Designing a nanobody against an NADH:quinone oxidoreductase

The target is an FMN-dependent NADH:quinone oxidoreductase from Mycoplasmatota. The binding site is made of loops that combine aromatic and aliphatic side chains with polar groups and accessible backbone.

Target sequence: MSKVLFINASPVANEASFSYQLAKTFESEYLKLNPSDQVSWLDLNELDKGSMTLTSKNSKEHFKDENVDPLINQIKSVDKLVVIAPMTNFNYPATLKNWLDKICVANKTFSYKYSKKGGSIGLMDHLKVMIINTQGAPEGWYAFADVTVLLKGVFEFIGAMVDSIKVAGTKVEYLNKQPKEIVEPNLALIKEKAKNF

Starting nanobody (VHH): EVQLVESGGGLVQPGGSLRLSCAASGSISSDGFMAWYRQAPGKGRELVAGILNSGNTVYADSVKGRFTISRDNAKNTLYLQMNSLRPEDTAVYYCAFVEDLNTVTNDNTYWGQGTLVTVSS

The predicted pose of the binder on its target:
């Protein structure tokens, strides 16, 4: 029995979100294969202090144990993480950045203490992470911007094994379509990824 | 405010040709994505062809080699040259302008009223 946490960072309402619909479909297919697993959701749009941005004026408060430990302990307590992160202005959403700034903490999620070469070791090596990403533009439109590459780097840095589902062209091939219409063309991929997660 | 007006639709025989135009008015100085979509009876809208600010084009597989999209930036006009038309190309054709493709919101999309293309013997 695994514990799975879904992190929703989509900046639009769930009924309008392609990435949320992909995630709900992934959850359904995953639970068909893993019926005893427990799923929970964290919506970063509703997270207490989820819009608080790390600044030069608040950094001491930001890094207090009481502000970071609840989130870090949450990801320590689960086996798998599913991160819903549509591209917004070439990057993942700002609420996800705020969350990442709270969980990427030296000696809690990574450490320099155990490396002989001056690098670091990720402390979250129990985690498997699935990144669910969408983008408005076609695949490869922005050579400089790939949200899945960025997030893979972050989660691997803290020690996780990472896989992804990416669907591009939501403002091109899927323009004027409802989010549920993204399912059928991508269902085989979602099933394969759920099987291997 | 951007307004899009399509023209050039009509009745044509299979194998024939039509040229669609989309005149854009308003403050259309941005280099957004312009495209033709079509909606056949009982179906959803689908991409036919689009042209990026860079000049790169995309085409639906069903129209490749038969349709050519082009854009005249001086006239703010989008064109679709449709050759070798087939009955399955029968649809209302819509011009669309999308101001940016880098966010998840749809509030930056403009649509024309559509122009009917009927391909029938």
């Amino acid at each position: 029995m695994s514990k799975v946490l879904f992190i929703n960072a989509s900046p639009v309402a769930n009924e309008a979100s392609f990435s949320y619909q992909l995630a709900k479909t992934f959850e359904s297919e995953y639970l068909k294969l893993n019926p005893s697993d427990q799923v929970s959701w964290l919506d970063l749009n509703e997270l207490d202090k989820g819009s608080m941005t790390l600044t030069s004026k608040n950094s001491k408060e930001h890094f207090k144990d009481e502000n970071v430990d609840p989130l870090i302990n949450q990801i320590k307590s689960v086996d798998k993480l599913v991160v819903i992160a549509p591209m917004t202005n070439f990057n993942y959403p700002a609420t996800l950045k705020n969350w990442l700034d709270k969980i990427c903490v030296a000696n809690k999620t990574f450490s320099y203490k155990y490396s002989k070469k001056g690098g670091s070791i990720g402390l979250m090596d129990h985690l498997k992470v699935m990144i669910i990403n969408t983008q408005g533009a076609p695949e490869g439109w922005y050579a400089f911007a790939d949200v899945t590459v960025l997030l893979k780097g972050v989660f691997e840095f803290i020690g996780a094994m990472v896989d992804s589902i990416k669907v591009a062209g939501t403002k091109v091939e899927y323009l004027n379509k409802q989010p549920k219409e993204i399912v059928e063309p991508n269902l085989a991929l979602i099933k394969e990824k759920a099987k291997n997660f | 405010e951007v307004q899009l007006v399509e023209s050039g639709g009509g009745l044509v025989q299979p194998g024939g040709s039509l040229r669609l135009s989309c005149a854009a008015s308003g403050s259309i100085s941005s280099d957004g994505f312009m495209a033709w979509y079509r909606q056949a009876p009982g179906k959803g809208r689908e991409l036919v062809a689009g042209i990026l600010n860079s000049g790169n084009t995309v085409y639906a597989d069903s129209v490749k080699g038969r349709f050519t999209i082009s854009r005249d930036n001086a006239k703010n006009t989008l064109y679709l040259q449709m050759n070798s038309l087939r009955p399955e190309d029968t649809a209302v054709y819509y011009c669309a302008f999308v101001e940016d493709l880098n966010t998840v919101t749809n509030d930056n999309t403009y649509w024309g009223q559509g122009t009917l293309v009927t391909v029938s013997s």

All structures here are computer models, and every effect on binding is predicted from them, not measured. Residues are numbered sequentially along each chain, without an antibody numbering scheme. Each design makes one change to the binder's parent sequence, meaning the best sequence so far.

1. Q: What does Ser54Pro, in CDR2, do? A: Predicted binding is greatly improved. Neither serine nor proline touches the target consistently, so contacts do not explain the gain. Proline restricts the backbone and may hold CDR2 in a useful shape. The change joins the parent sequence.

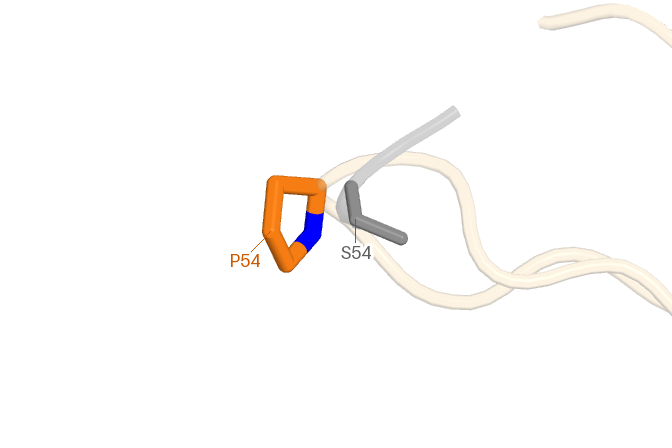
Ser54Pro is shown with the old side chain gray and the new one orange; target residues, blue in these close-ups, are too distant to appear here. In every panel, a dashed line is a polar contact in that particular model; the text follows the consensus of the predictions, so the two can differ.

2. Q: How does Val104Ile, in CDR3, fare? A: Predicted affinity decreases. Valine rests against target Pro11, Val12 and Pro86, whereas isoleucine keeps only Pro11. Binder Asn102 gains a hydrogen bond to the backbone of target Phe90, but contacts with target Trp141 and Lys171 are lost elsewhere. The longer branch may fit poorly and shift the loop. Valine stays.

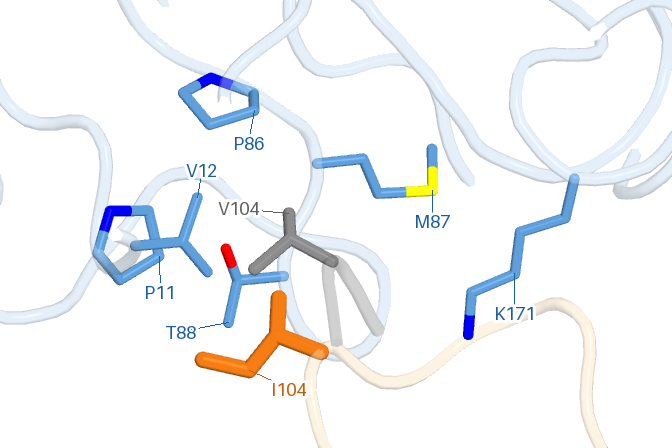
Val104Ile is shown with target Pro11, Val12, Pro86, Met87, Thr88 and Lys171.

3. Q: What about Val104Pro at the same position? A: The calculation favors it. Proline keeps valine's contacts and adds target Thr88. Binder Thr105 now meets target Pro11, although binder Thr103 loses a hydrogen bond to target Lys171. A compact, rigid ring seems to suit this largely nonpolar patch, and Pro104 is carried forward.

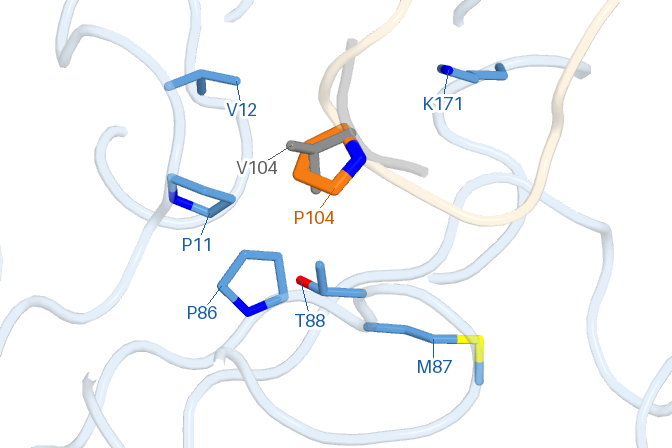
Val104Pro is shown beside target Pro11, Val12, Pro86, Met87, Thr88 and Lys171.

4. Q: What follows from Leu101Tyr, in CDR3? A: The predicted effect is strongly negative. Leucine nestles among target Ala137, Trp141, Lys171 and Val172, while tyrosine loses Trp141 and Val172. A new salt bridge from binder Asp107 to target Lys171 does not compensate. The broad ring with its polar tip probably cannot settle where leucine does, and Leu101 remains.

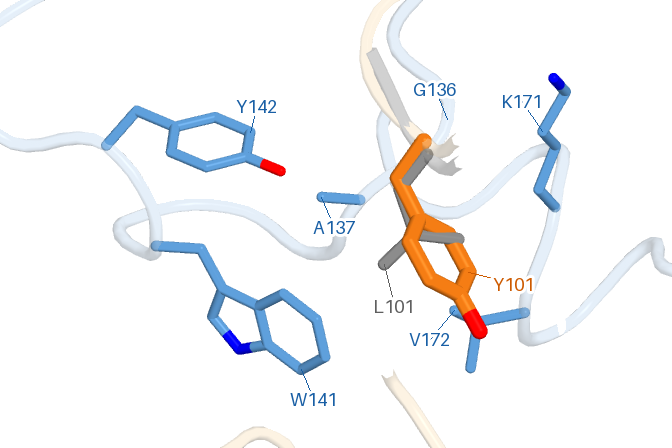
Leu101Tyr is drawn with target Gly136, Ala137, Trp141, Tyr142, Lys171 and Val172.

5. Q: What happens with Glu99Gln, in CDR3? A: Predicted binding is essentially unchanged. Neither residue makes a lasting contact with the target, so this charge appears dispensable. Binder Asp100 gains a salt bridge to target Lys171, while the contacts of binder Leu101 with target Val172 and binder Thr105 with target Pro11 lapse. The parent sequence stands.

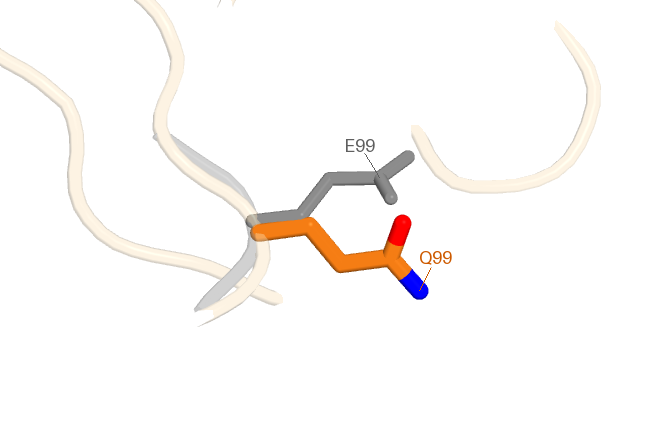
Glu99Gln is shown, with no target residue near enough to draw.

6. Q: And Asp100Ser, next along the loop? A: The predicted effect is neutral. Both residues hydrogen-bond to target Lys171 through their backbone, which needs no particular side chain. Binder Thr105 again leaves target Pro11, at no evident cost. Asp100 is kept.

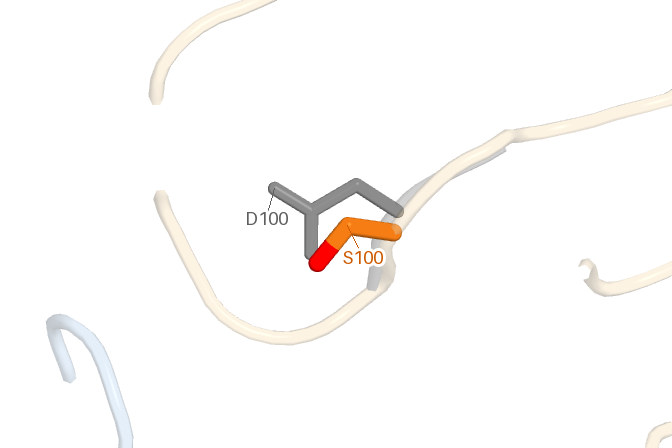
Asp100Ser appears without target residues, as none is close enough to draw.

7. Q: What is the effect of Thr103Ile, in CDR3? A: Predicted affinity holds about level. Isoleucine gives up threonine's contact with target Thr88 but preserves the backbone hydrogen bond to target Lys171. That bond may matter more than the side chain's hydroxyl group. The change is not adopted.

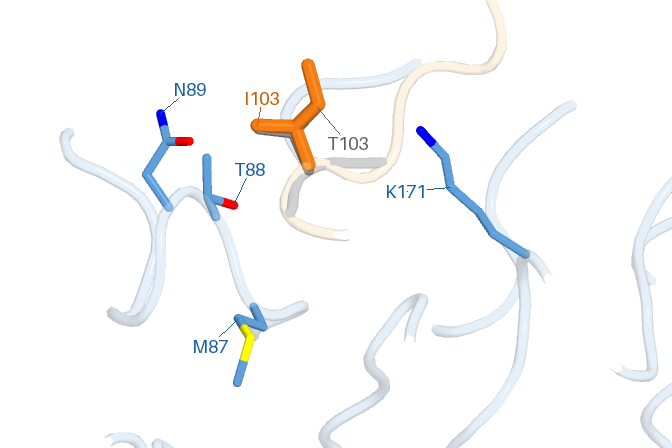
Thr103Ile is shown with target Met87, Thr88, Asn89 and Lys171.

8. Q: How does Asp107Asn, in CDR3, compare? A: It is neither favored nor disfavored by the calculation. Aspartate and asparagine both merely graze target Lys171, so removing the charge probably sacrifices little. The parent sequence keeps Asp107.

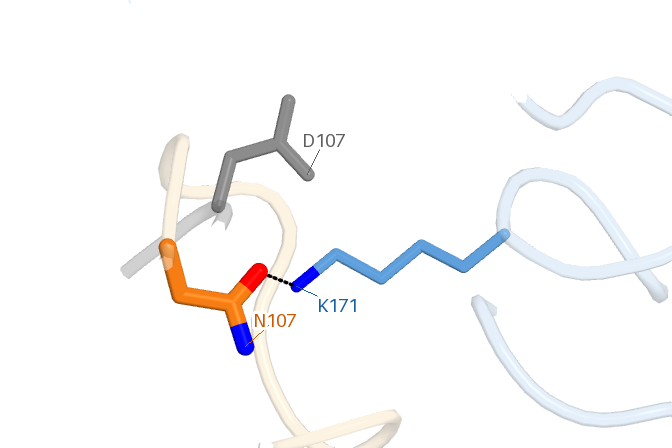
Asp107Asn is drawn with target Lys171.

9. Q: What does Asn102His, in CDR3, do? A: Predicted affinity increases. Histidine retains the backbone hydrogen bond with target Asn89 and the contacts with Asn89 and Phe90, and it lies against target Tyr142 where asparagine made a hydrogen bond. Its flat ring plausibly suits these aromatic neighbors. Elsewhere, binder Leu52 reaches target Tyr142, binder Asp100 forms a salt bridge with target Lys171, and binder Leu101 adds a backbone hydrogen bond with target Gly136. The gain may therefore be spread across the interface. His102 enters the parent sequence.

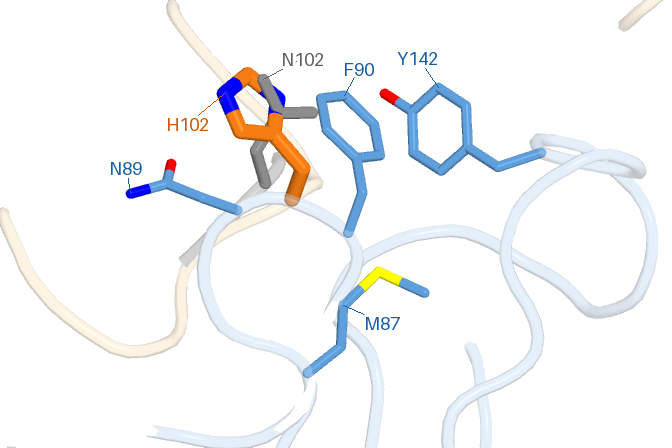
Asn102His is shown among target Met87, Asn89, Phe90 and Tyr142.

10. Q: What comes of Val58Lys, in CDR2? A: Predicted binding is sharply reduced. Lysine trades valine's contact with target Trp141 for a salt bridge with target Glu173, and binder Leu52 and Leu101 both lose target Tyr142. An ion pair, which competes with water, is probably a poor replacement for nonpolar cover over these rings. Val58 stays.

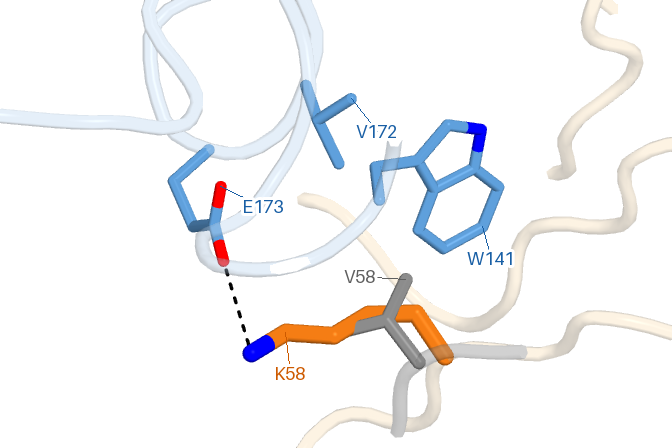
Val58Lys is drawn with target Trp141, Val172 and Glu173.

11. Q: How does Asn56Ile, also in CDR2, turn out? A: The calculation strongly disfavors it. Both side chains touch target Trp141, so the direct contact does not explain the drop. Binder Leu52 and Leu101 again separate from target Tyr142, suggesting that the branched isoleucine disturbs the local fit despite being more hydrophobic. Asn56 is retained.

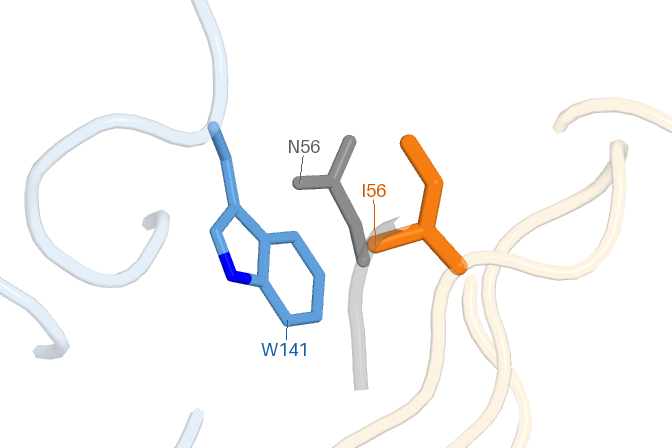
Asn56Ile is shown next to target Trp141.

12. Q: What about Phe33Tyr, in CDR1? A: Predicted binding stays about the same. Either ring sits against target Trp141 and Val172, and the added hydroxyl seems to be accommodated without finding a partner. The parent sequence keeps phenylalanine.

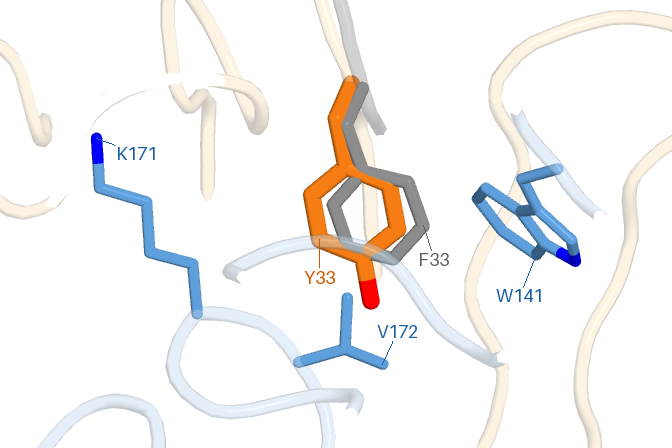
Phe33Tyr is shown with target Trp141, Lys171 and Val172.

13. Q: What does Pro104Gly do in CDR3? A: The predicted effect is negative. Proline's fit against target Pro11, Val12, Pro86 and Thr88 gives way to glancing contacts with Val12, Met87 and Lys171. Binder Leu101 loses target Gly136 and Tyr142, and a backbone hydrogen bond to target Lys171 moves from binder Thr103 to Asn106. Glycine likely leaves the patch unfilled and the loop looser. Proline remains.

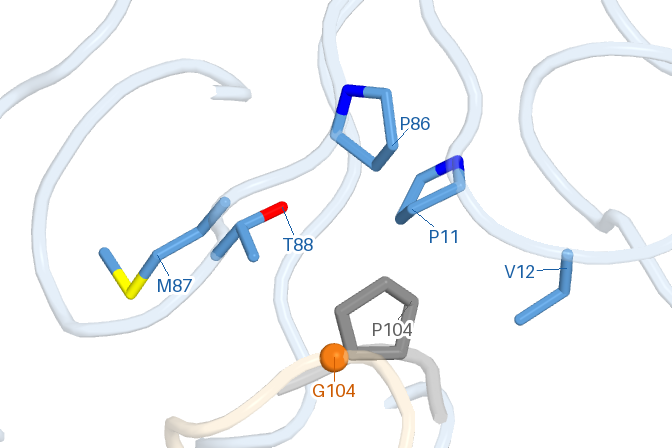
Pro104Gly is drawn with target Pro11, Val12, Pro86, Met87 and Thr88.

14. Q: How does Ala96Val, at the base of CDR3, fare? A: Predicted affinity barely moves. Valine makes fuller contact with target Leu175, which alanine only brushes. Meanwhile, binder Thr103 and Thr105 lose hydrogen bonds to target Lys171, binder Asn106 gains one, and Thr103 meets target Asn89. These shifts may cancel out, and alanine stays.

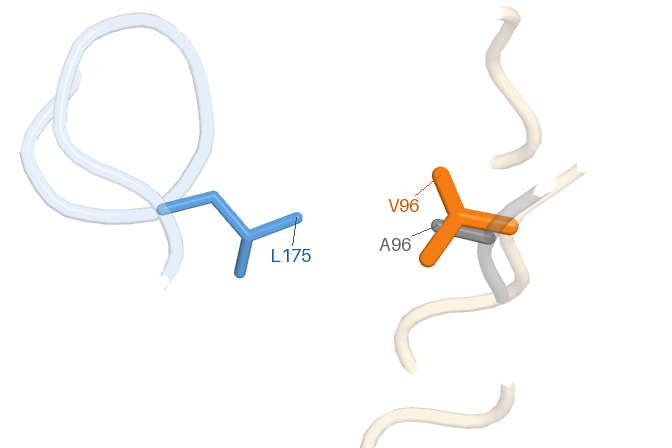
Ala96Val is shown beside target Leu175.

15. Q: What is the effect of Pro104Tyr, in CDR3? A: Predicted binding is reduced. Tyrosine touches the same target residues as proline, but binder Leu101 loses its backbone hydrogen bonds with target Gly136 and Ala137, along with its contact with target Tyr142. The bulky ring may displace the loop, so keeping the local contacts is not enough. Pro104 is kept.

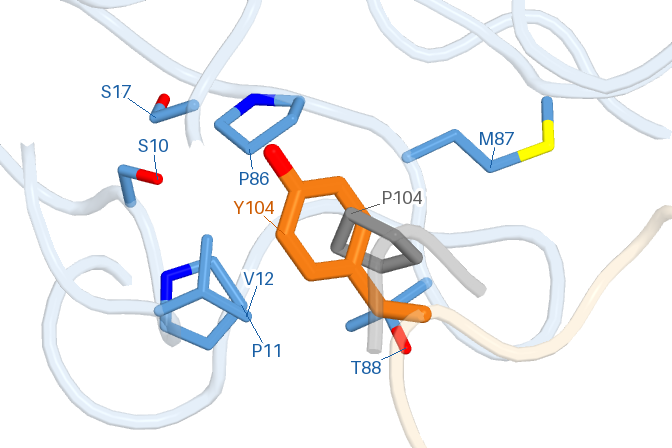
Pro104Tyr is shown with target Ser10, Pro11, Val12, Ser17, Pro86, Met87 and Thr88.

16. Q: What happens with Thr105Leu, in CDR3? A: Predicted binding is effectively unchanged. Leucine makes the same backbone hydrogen bond to target Lys171 as threonine, and its larger side chain finds no additional contact. The parent sequence keeps Thr105.

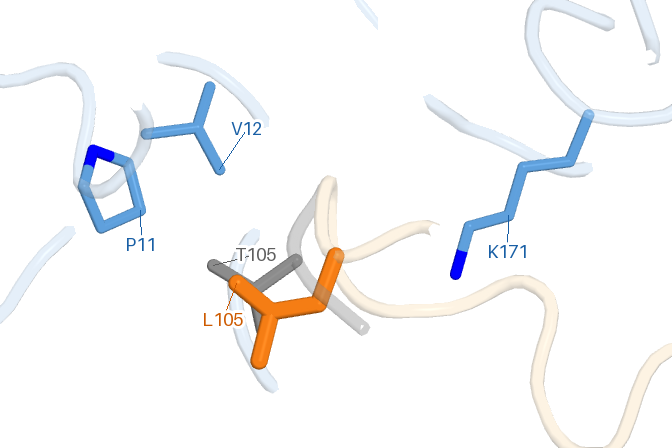
Thr105Leu is drawn with target Pro11, Val12 and Lys171.

The best design overall is design 9, carrying Ser54Pro/Asn102His/Val104Pro. Its predicted binding is greatly improved over the starting nanobody, and its interface is modelled with confidence.

Final sequence: EVQLVESGGGLVQPGGSLRLSCAASGSISSDGFMAWYRQAPGKGRELVAGILNPGNTVYADSVKGRFTISRDNAKNTLYLQMNSLRPEDTAVYYCAFVEDLHTPTNDNTYWGQGTLVTVSS

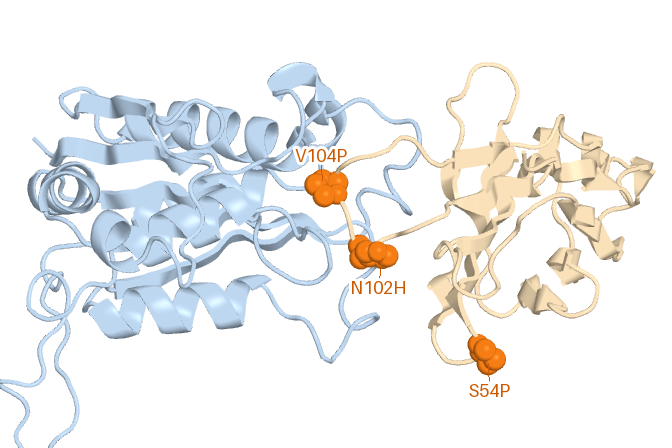
The final complex has the target in pale blue, the binder in pale orange and the side chains that differ from the start as orange spheres.

The predictions favor a close fit around target Trp141, Tyr142 and Val172. On the binder, that means leucine at 101, a ring such as phenylalanine or tyrosine at 33, and Leu52, Asn56 and Val58 in CDR2. Histidine is favored at binder position 102, against target Phe90 and Tyr142, and compact, rigid proline at 104, against target Pro11, Val12, Pro86 and Thr88. Proline is also favored at binder position 54, apparently for an indirect reason.

Binder positions 100, 103 and 105 hold target Lys171 largely through their backbone and tolerate the substitutions tried. Binder Tyr37, Leu47, Val98, Thr109 and Trp111 cover the target stretch from Val172 to Asn176, though their preferences are untested.

The predictions argue against tyrosine at binder position 101, isoleucine at 56, lysine at 58, and isoleucine, glycine or tyrosine at 104. More generally, they disfavor gaining a salt bridge or extra bulk at the expense of the fit around the target's aromatic rings.